# Designing a minibinder against the C-terminal domain of a *Corynebacterium* RapZ protein

## The two sequences

Target, a RapZ C-terminal domain-containing protein from *Corynebacterium*: MIELISCGHTVQDPPPADLVINCLNIPDPSPVVLDTPGTDPRVGEIIIEANPLVEDFLQSAYLTTRLMSQLRDDVRVVFVCSAGFHRSVFAAEYVAAIFRQDCRDVAVVHRDLPEGA

Starting minibinder, 92 residues: MDPFSEADVRRLVGELMRMLRELLAAAEAGDREAERRFDRAMEFSEGSMDLVQEYFADQLDEGDFGDWLAENEAEMARLKARHDRVRRRRRR

This is the structural model for those sequences.
Amino acid sequence: MIELISCGHTVQDPPPADLVINCLNIPDPSPVVLDTPGTDPRVGEIIIEANPLVEDFLQSAYLTTRLMSQLRDDVRVVFVCSAGFHRSVFAAEYVAAIFRQDCRDVAVVHRDLPEGA
Amino acid sequence: MDPFSEADVRRLVGELMRMLRELLAAAEAGDREAERRFDRAMEFSEGSMDLVQEYFADQLDEGDFGDWLAENEAEMARLKARHDRVRRRRRR
């Protein structure tokens, strides 16, 4: 139904998608949190503090994804940053959390995170 | 799945416009990264609006919603024109 994939374009080309969310527009937290993956709440806190417009951006990504899901049976959304460890991971989890608050199942795949992250 | 509503459109457009206006203001003040971010944000916003137009095609000629949507599309075009002027002034 809805699949949310995070990836890093420097690791491997992003997979084909119905919607691409360019997370290179999001502040890079890596100077502060090198070893902490984007699934950790501290990463999102740093990103949002650096630029509060990130929340507007991700809300718009959620709404656009939801709208596309009303027009198509299956929707793949790819969130892209450089390494696929911080920004795109945070963004995918943020959007997934909004869908889950509405009791909607979404699949989340963090393509470039280590196992168990 | 709940149908996408006029209220959802108003929320989406509001978030897009806030983002575009703030990025444009920064670009006009000399921030070159904001200038590039505006390009990406505008591309995304145009795609989102295309989906809105597709989903609400039967409702765009009706009442205040269609007028409001058209007004916001015109505002997006004005923001894009302002950004083009910023880009032209900074060619070097």
């Amino acid at each position: 139904m809805i699949e949310l994939i995070s990836c890093g374009h420097t690791v491997q080309d992003p997979p084909p998608a119905d919607l691409v969310i360019n997370c290179l527009n999001i502040p890079d937290p890596s100077p502060v949190v090198l070893d902490t993956p984007g699934t950790d709440p501290r990463v999102g806190e740093i990103i949002i503090e650096a630029n509060p417009l990130v929340e507007d951006f991700l809300q718009s990504a959620y709404l656009t994804t939801r709208l596309m899901s009303q027009l198509r049976d299956d929707v793949r959304v790819v969130f892209v940053c450089s390494a696929g460890f911080h920004r795109s991971v945070f963004a995918a989890e943020y959007v997934a959390a909004i869908f889950r608050q509405d009791c909607r199942d979404v699949a989340v795949v963090h393509r470039d995170l280590p196992e168990g992250a | 799945m709940d149908p996408f509503s006029e209220a959802d459109v108003r929320r989406l457009v509001g978030e897009l416009m806030r983002m575009l206006r703030e990025l444009l203001a920064a670009a006009e003040a000399g921030d070159r990264e904001a200038e590039r971010r505006f390009d990406r944000a505008m591309e995304f916003s145009e795609g989102s609006m295309d989906l809105v137009q597709e989903y609400f095609a039967d409702q765009l000629d009706e009442g205040d919603f269609g007028d409001w949507l058209a007004e916001n599309e015109a505002e997006m075009a004005r923001l894009k024109a302002r950004h083009d002027r910023v880009r032209r002034r900074r060619r070097r």

## The site

Everything below, structures and outcomes alike, was computed; none of it was measured in an assay. The modelled site on the target is mostly helical. Leu63, Arg66, Leu67, Met68, Gln70 and Leu71 form one stretch, with Ser60 and Thr64 close by in sequence. Leu53, Asp56 and Phe57 supply another part, and Ile21, Asn22 and Asn25 a third. Arg104 lies in a loop.

The binder met this surface with an N-terminal loop and two helices. In the loop, Met1 packed against Gln70 and Arg104, and Phe4 against Leu63, Arg66 and Leu67. In helix 1, Asp8 formed a salt bridge with Arg66, and Leu12 packed on Ser60 and Leu63. In helix 2, Arg40 met Asn25, Phe44 met Ile21, Ser60 and Thr64, and Leu51 met Leu67 and Met68. Each trial below was compared with the incumbent, the best design up to that point.

## Helix 2 against Leu67 and Met68

Trial 1 paired two substitutions in helix 2, Arg37 to Lys and Leu51 to Gln. Together they were predicted to be highly deleterious, and the incumbent stayed. Arg37 had packed on the target's Asn25, and Leu51 on its Leu67 and Met68. With both changed, the model no longer placed the binder with confidence, so there were no new contacts to read. Lysine keeps the positive charge of arginine, whereas glutamine puts a polar group against two hydrophobic residues. That may be the costlier change, but the pair was not separated.

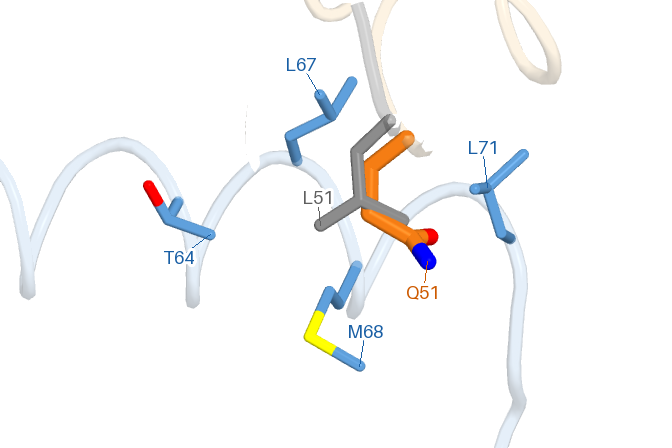
Leu51 to Gln, with the old binder side chain in gray, the new one in orange and the target's Thr64, Leu67, Met68 and Leu71 in blue. Dashes in these pictures mark polar contacts in a single prediction; the text counts only contacts that most of the models share.

Trial 2 combined Leu16 to Asp in helix 1 with Leu51 to Phe in helix 2. The modelled interaction became far weaker, and the incumbent was kept. Leu16 had packed on the target's Ser60, and Leu51 again on Leu67 and Met68. No reliable docked arrangement came back. Phenylalanine is hydrophobic but larger than leucine, so it may not have fitted the same space; the new charge at position 16 could equally have been to blame.

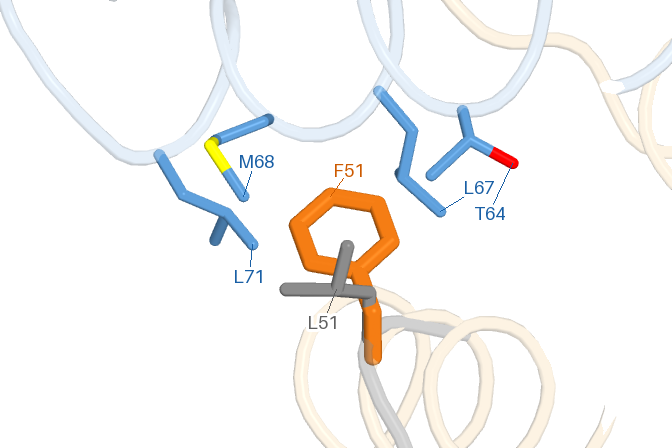
Leu51 to Phe, laid onto the earlier design's pose, beside the target's Thr64, Leu67, Met68 and Leu71.

## The N-terminal loop

Trial 3 made one substitution, Met1 to Gln, at the very start of the binder. It was predicted to be deleterious, and was not carried forward. Met1 had packed on the target's Gln70 and Arg104. Gln1 kept Arg104 and added a hydrogen bond to it, but lost Gln70. The binder's Phe44 also gained contact with Ala61. These changes do not clearly explain the loss, since one contact was exchanged for others.

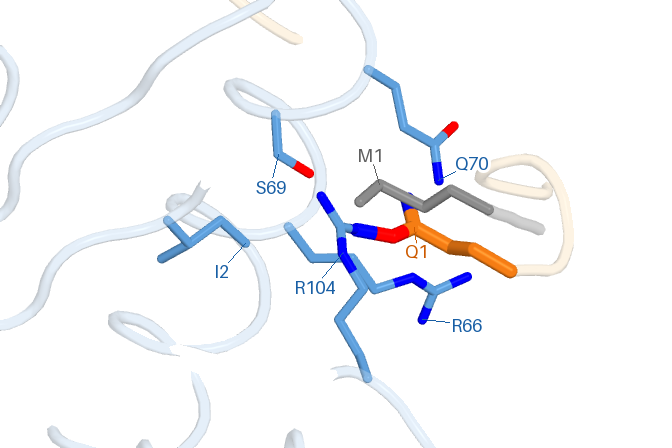
Met1 to Gln, with the target's Ile2, Arg66, Ser69, Gln70 and Arg104 drawn.

Trial 4 changed Phe4 to Leu, further along the same loop. This was predicted to be severely damaging, and the incumbent held. Phe4 had packed on the target's Leu63, Arg66 and Leu67; with leucine there, the model lost confidence in how the two proteins fit together. Leucine is also hydrophobic, so the likely shortfall is its smaller, non-aromatic side chain.

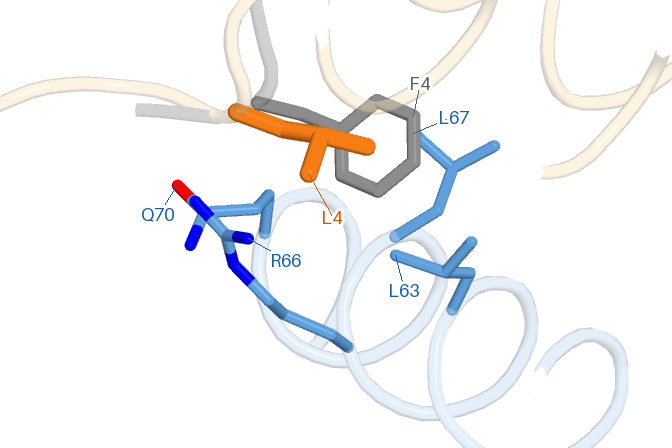
Phe4 to Leu, laid onto the earlier design's pose, near the target's Leu63, Arg66, Leu67 and Gln70.

## The Asn25 edge and the middle of helix 2

Trial 5 brought Glu22 to Thr in helix 1 together with Arg40 to Ile in helix 2. The pair was predicted to be beneficial and became the new incumbent. Thr22 still packed on the target's Leu53, as Glu22 had. Arg40 had packed on Asn25 and hydrogen-bonded to it; Ile40 gave up that bond but packed on both Asn22 and Asn25. Elsewhere, the binder's Leu23 gained Leu53, and Phe44 gained Phe57 and Ala61. Removing a charge beside Leu53 may have helped, though the trial cannot divide the credit.

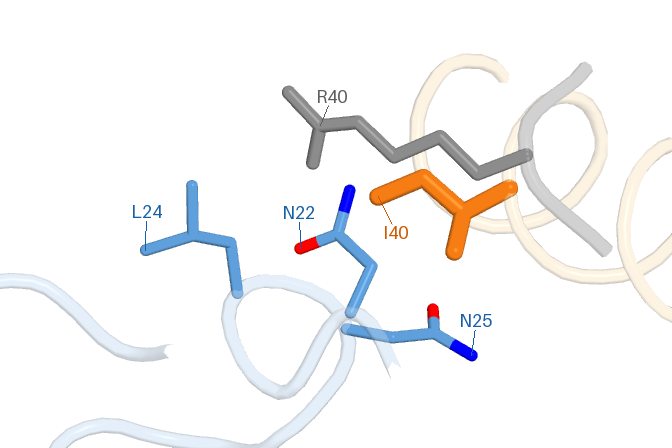
Arg40 to Ile, with the target's Asn22, Leu24 and Asn25 drawn.

Trial 6 returned to helix 2 with Leu51 to Asp alone. The prediction was highly deleterious, leaving the incumbent in place. Asp51 still touched the target's Leu67 but lost Met68, while the binder's Glu15 lost Gln59 and Leu16 lost Ser60. A negative charge is poorly suited to a hydrophobic patch, which probably accounts for much of the drop.

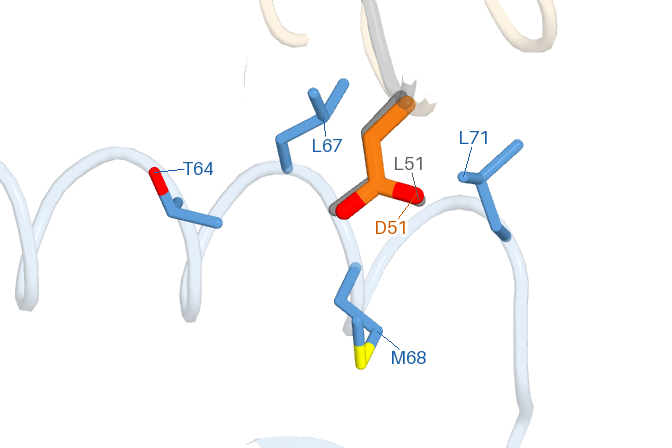
Leu51 to Asp, facing the target's Thr64, Leu67, Met68 and Leu71.

Trial 7 changed Ile40, introduced two trials earlier, to Thr. The modelled interaction got weaker, so Ile40 remained. Thr40 kept its packing on the target's Asn22 and replaced the packing on Asn25 with a hydrogen bond; Glu15 in helix 1 also lost Gln59. The new bond evidently did not compensate in the prediction, perhaps because threonine is smaller and less hydrophobic than isoleucine.

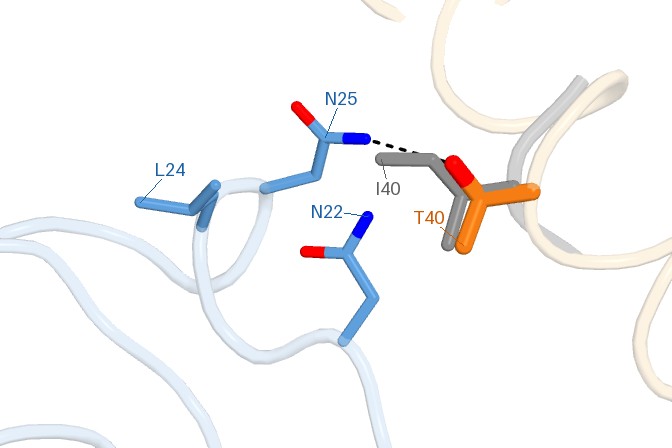
Ile40 to Thr, with the target's Asn22, Leu24 and Asn25 drawn.

## The chain's first residue, helix 2 near Leu71, and the loop again

Trial 8 joined Met1 to Gln, seen before on its own, with Tyr55 to Ala in helix 2. The combination was predicted to be advantageous and became the incumbent. In this background Met1 had packed on the target's Arg66, Phe99 and Arg104, and Gln1 kept only Arg104. Tyr55 had packed on Leu67, Gln70 and Leu71 and hydrogen-bonded to Gln70, whereas Ala55 kept just the two leucines. The backbone hydrogen bond from the binder's Asp2 to Gln70 went too. Contacts were lost overall, so they do not explain the gain. Met1 to Gln had fared worse alone, but against an earlier incumbent, so Tyr55 to Ala cannot be given the credit outright.

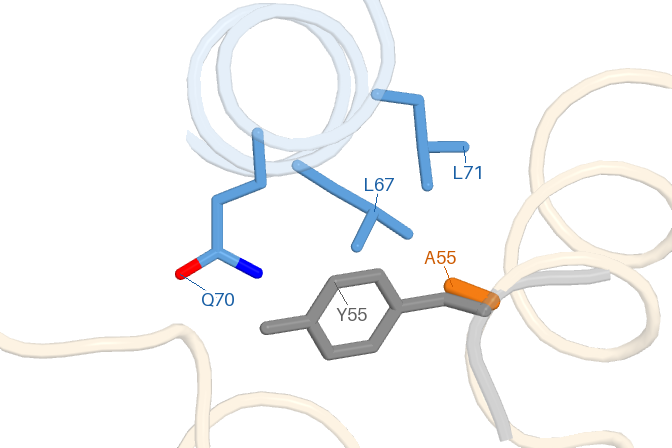
Tyr55 to Ala, with the target's Leu67, Gln70 and Leu71 drawn.

Trial 9 tested Phe4 to His in the loop along with Thr22 to Leu in helix 1. It was predicted to be severely deleterious, and neither change was kept. Phe4 had packed on the target's Leu63, Arg66 and Leu67, with its backbone hydrogen-bonded to Gln70; Thr22 had packed on Leu53. The model offered no dependable pose for the double variant. Histidine is aromatic but more polar than phenylalanine, a plausible handicap between two leucines, although Leu22 may have contributed.

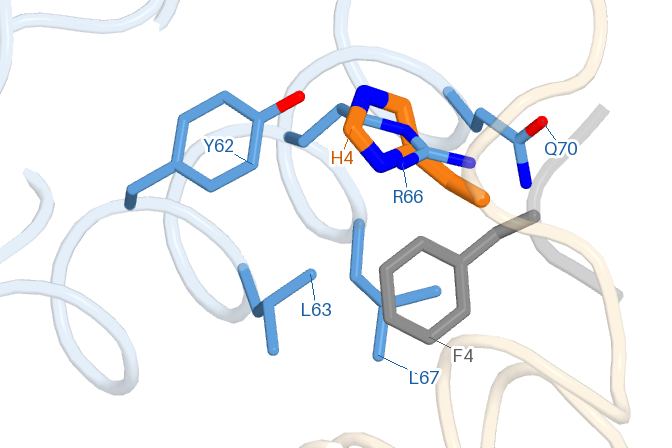
Phe4 to His, laid onto the earlier design's pose, near the target's Tyr62, Leu63, Arg66, Leu67 and Gln70.

## Where both helices meet the target

Trial 10 made a single substitution in helix 2, Ala41 to Val. It was predicted to be beneficial, and Val41 was carried forward. Ala41 had only grazed the target's Asn25; Val41 made similarly slight contact with Asn25 and Phe57. Around it, Glu15 gained a hydrogen bond to Ser60, Met19 gained packing on Asp56, and Arg37 gained a hydrogen bond to the backbone of Asn25, while Leu16 lost Ser60. Valine's slightly larger hydrophobic side chain may have favored this arrangement.

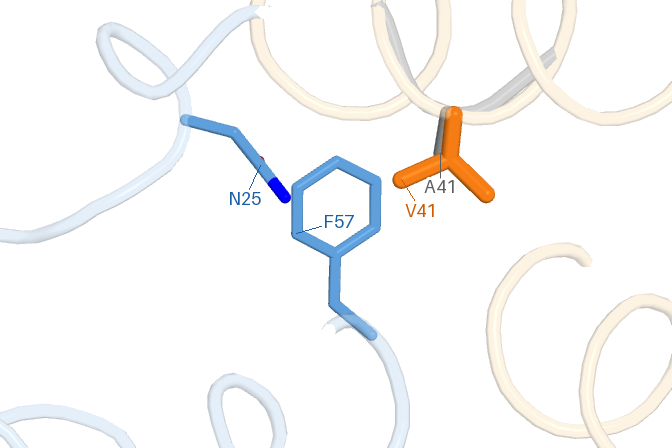
Ala41 to Val, with the target's Asn25 and Phe57 drawn.

Trial 11 paired Asp8 to Leu in helix 1 with Ser48 to Ala in helix 2. The result was predicted to be highly damaging, and the incumbent survived. Asp8 had formed a salt bridge with the target's Arg66; Leu8 packed on Leu63, Arg66 and Leu67 instead. Phe4, meanwhile, lost both of those leucines and its backbone hydrogen bond to Gln70. Ser48 had hydrogen-bonded to Thr64, which Ala48 scarcely met. Losing the charge pairing with Arg66 is a likely cost, but the missing Ser48 bond may matter as well.

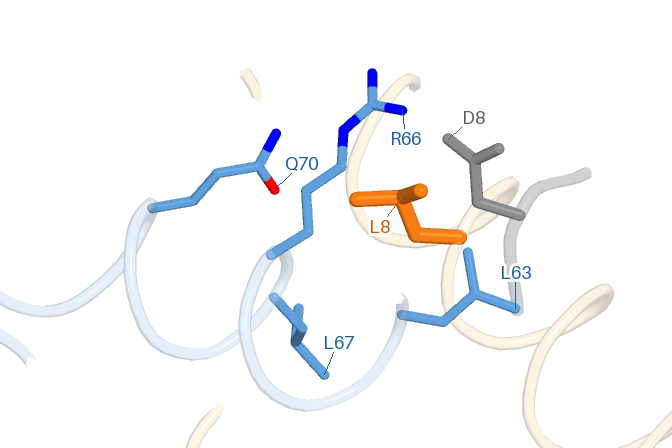
Asp8 to Leu, with the target's Leu63, Arg66, Leu67 and Gln70 drawn.

Trial 12 combined Phe4 to Tyr in the loop with Phe56 to Val in helix 2. Together these were predicted to be strongly deleterious, and the incumbent stood. Tyr4 kept the target's Arg66 and Leu67 and the backbone hydrogen bond to Gln70, but lost Leu63. Phe56 had made only marginal contact with Leu67, and Val56 made none that lasted. Such modest changes do not account for so large a drop.

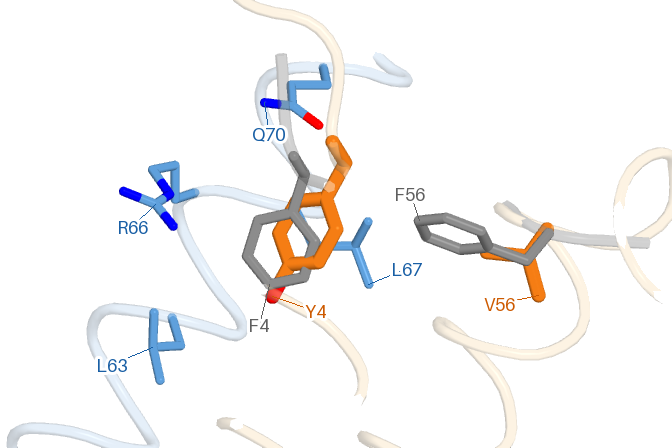
Phe4 to Tyr and Phe56 to Val, with the target's Leu63, Arg66, Leu67 and Gln70 drawn.

Trial 13 joined Leu12 to Ile in helix 1 with Ile40 to Leu in helix 2. The modelled interaction was much weaker, so both original residues stayed. Leu12 had packed on the target's Ser60 and Leu63, and Ile40 on Asn22, Leu24 and Asn25. The docked position became uncertain. Leucine and isoleucine are equal in size and similarly hydrophobic, so the difference may lie in side-chain shape; which position mattered is unknown.

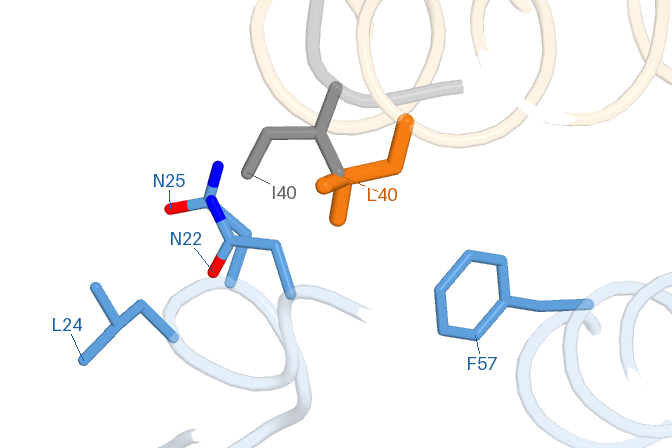
Ile40 to Leu, near the target's Asn22, Leu24, Asn25 and Phe57.

Trial 14 put two substitutions into helix 2, Phe44 to Gln and Leu51 to Met. The forecast was severely damaging, with no change to the incumbent. Phe44 had packed on the target's Ile21, Phe57, Ser60, Ala61 and Thr64; Gln44 kept Phe57 and gained a hydrogen bond to Ser60. Met51 held Leu67 and Met68 and exchanged Leu71 for Thr64. The heavier contact loss was at position 44, where a polar side chain replaced an aromatic one, but the effects were not isolated.

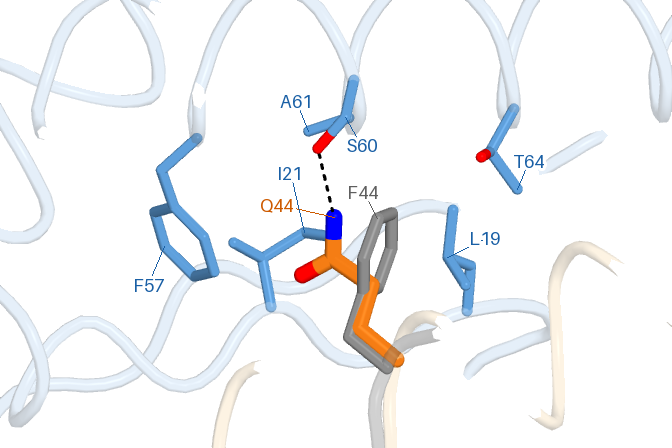
Phe44 to Gln, with the target's Leu19, Ile21, Phe57, Ser60, Ala61 and Thr64 drawn.

Trial 15 combined Phe4 to Tyr with Phe44 to Ile. The pair was predicted to be highly deleterious and was dropped. Tyr4 kept all of Phe4's contacts and added a hydrogen bond to the backbone of the target's Leu63. Ile44, by contrast, packed only on Ala61. Glu15, Thr22 and Ala55 also lost contacts, with Ser60, Leu53 and Leu67 respectively. The pattern points towards position 44, where isoleucine is smaller than phenylalanine, without proving it.

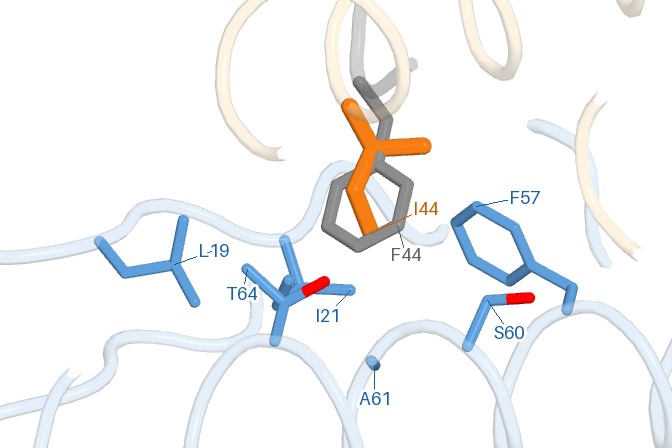
Phe44 to Ile, with the target's Leu19, Ile21, Phe57, Ser60, Ala61 and Thr64 drawn.

Trial 16 paired Leu12 to Ile with Leu51 to Glu. It was predicted to be severely damaging, and the incumbent was retained. Leu12 had packed on the target's Ser60 and Leu63, and Leu51 on Leu67, Met68 and Leu71; the model could not place the variant convincingly. A negative charge facing those hydrophobic residues is a probable problem, though Ile12 may have added to it.

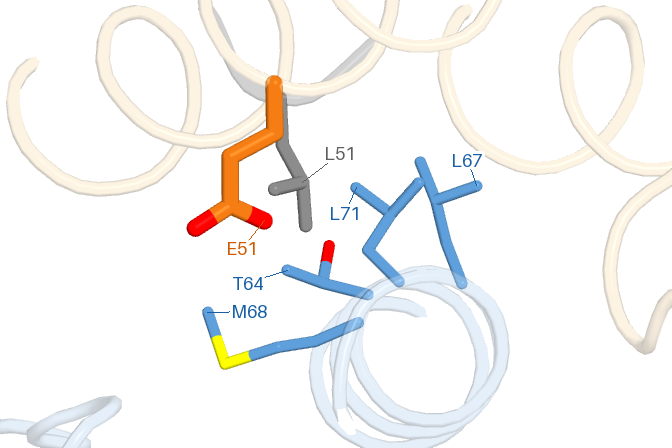
Leu51 to Glu, laid onto the earlier design's pose, beside the target's Thr64, Leu67, Met68 and Leu71.

## The final design

The best design was the incumbent set in trial 10. It carried Met1 to Gln, Glu22 to Thr, Arg40 to Ile, Ala41 to Val and Tyr55 to Ala, and its binding was predicted to be much stronger than the starting design's.

Final minibinder: QDPFSEADVRRLVGELMRMLRTLLAAAEAGDREAERRFDIVMEFSEGSMDLVQEAFADQLDEGDFGDWLAENEAEMARLKARHDRVRRRRRR

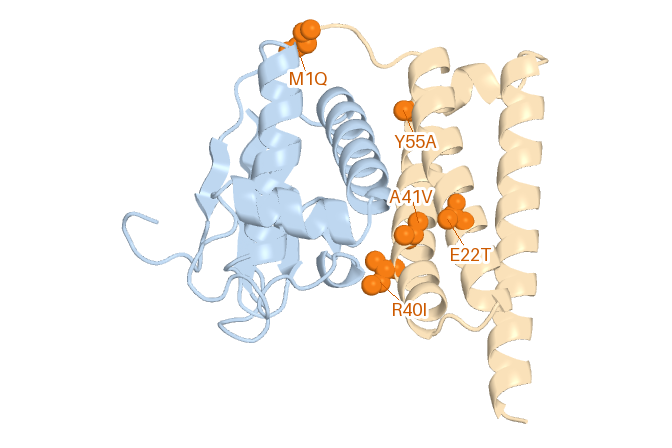
The whole final complex, with the target in pale blue, the binder in pale orange and the side chains that differ from the start as orange spheres.

## What this target wants from a binder

The predictions favor leucine at position 51, against the target's Leu67, Met68 and Leu71. Aspartate alone was highly damaging there, and glutamine, glutamate, phenylalanine and methionine all failed in pairs. Charge is the clearest thing to avoid.

Phenylalanine is favored at position 4, against Leu63, Arg66 and Leu67. Leucine failed alone; histidine and tyrosine failed only alongside other changes, so their own cost is unsettled. Phenylalanine also looks best at position 44, where it reaches Ile21, Phe57, Ser60, Ala61 and Thr64, though glutamine and isoleucine were likewise tested only in pairs.

At position 40, beside Asn22 and Asn25, a hydrophobic isoleucine is preferred to threonine; leucine was never tried there alone. Position 41 favors valine over alanine. Aspartate at position 8, facing Arg66, and serine at position 48, facing Thr64, are sensible to keep, but were changed only together. Leucine at position 12 is also worth keeping, as both trials with isoleucine there failed, each with a partner.

Some positions were more forgiving. Threonine at position 22 and alanine at position 55 were accepted within favorable pairs, and glutamine at position 1 helped or hurt depending on its setting. Overall, the predictions favor hydrophobic side chains of the right size against the Leu67 patch, a negative charge opposite Arg66, and caution about adding polar groups where the target is hydrophobic.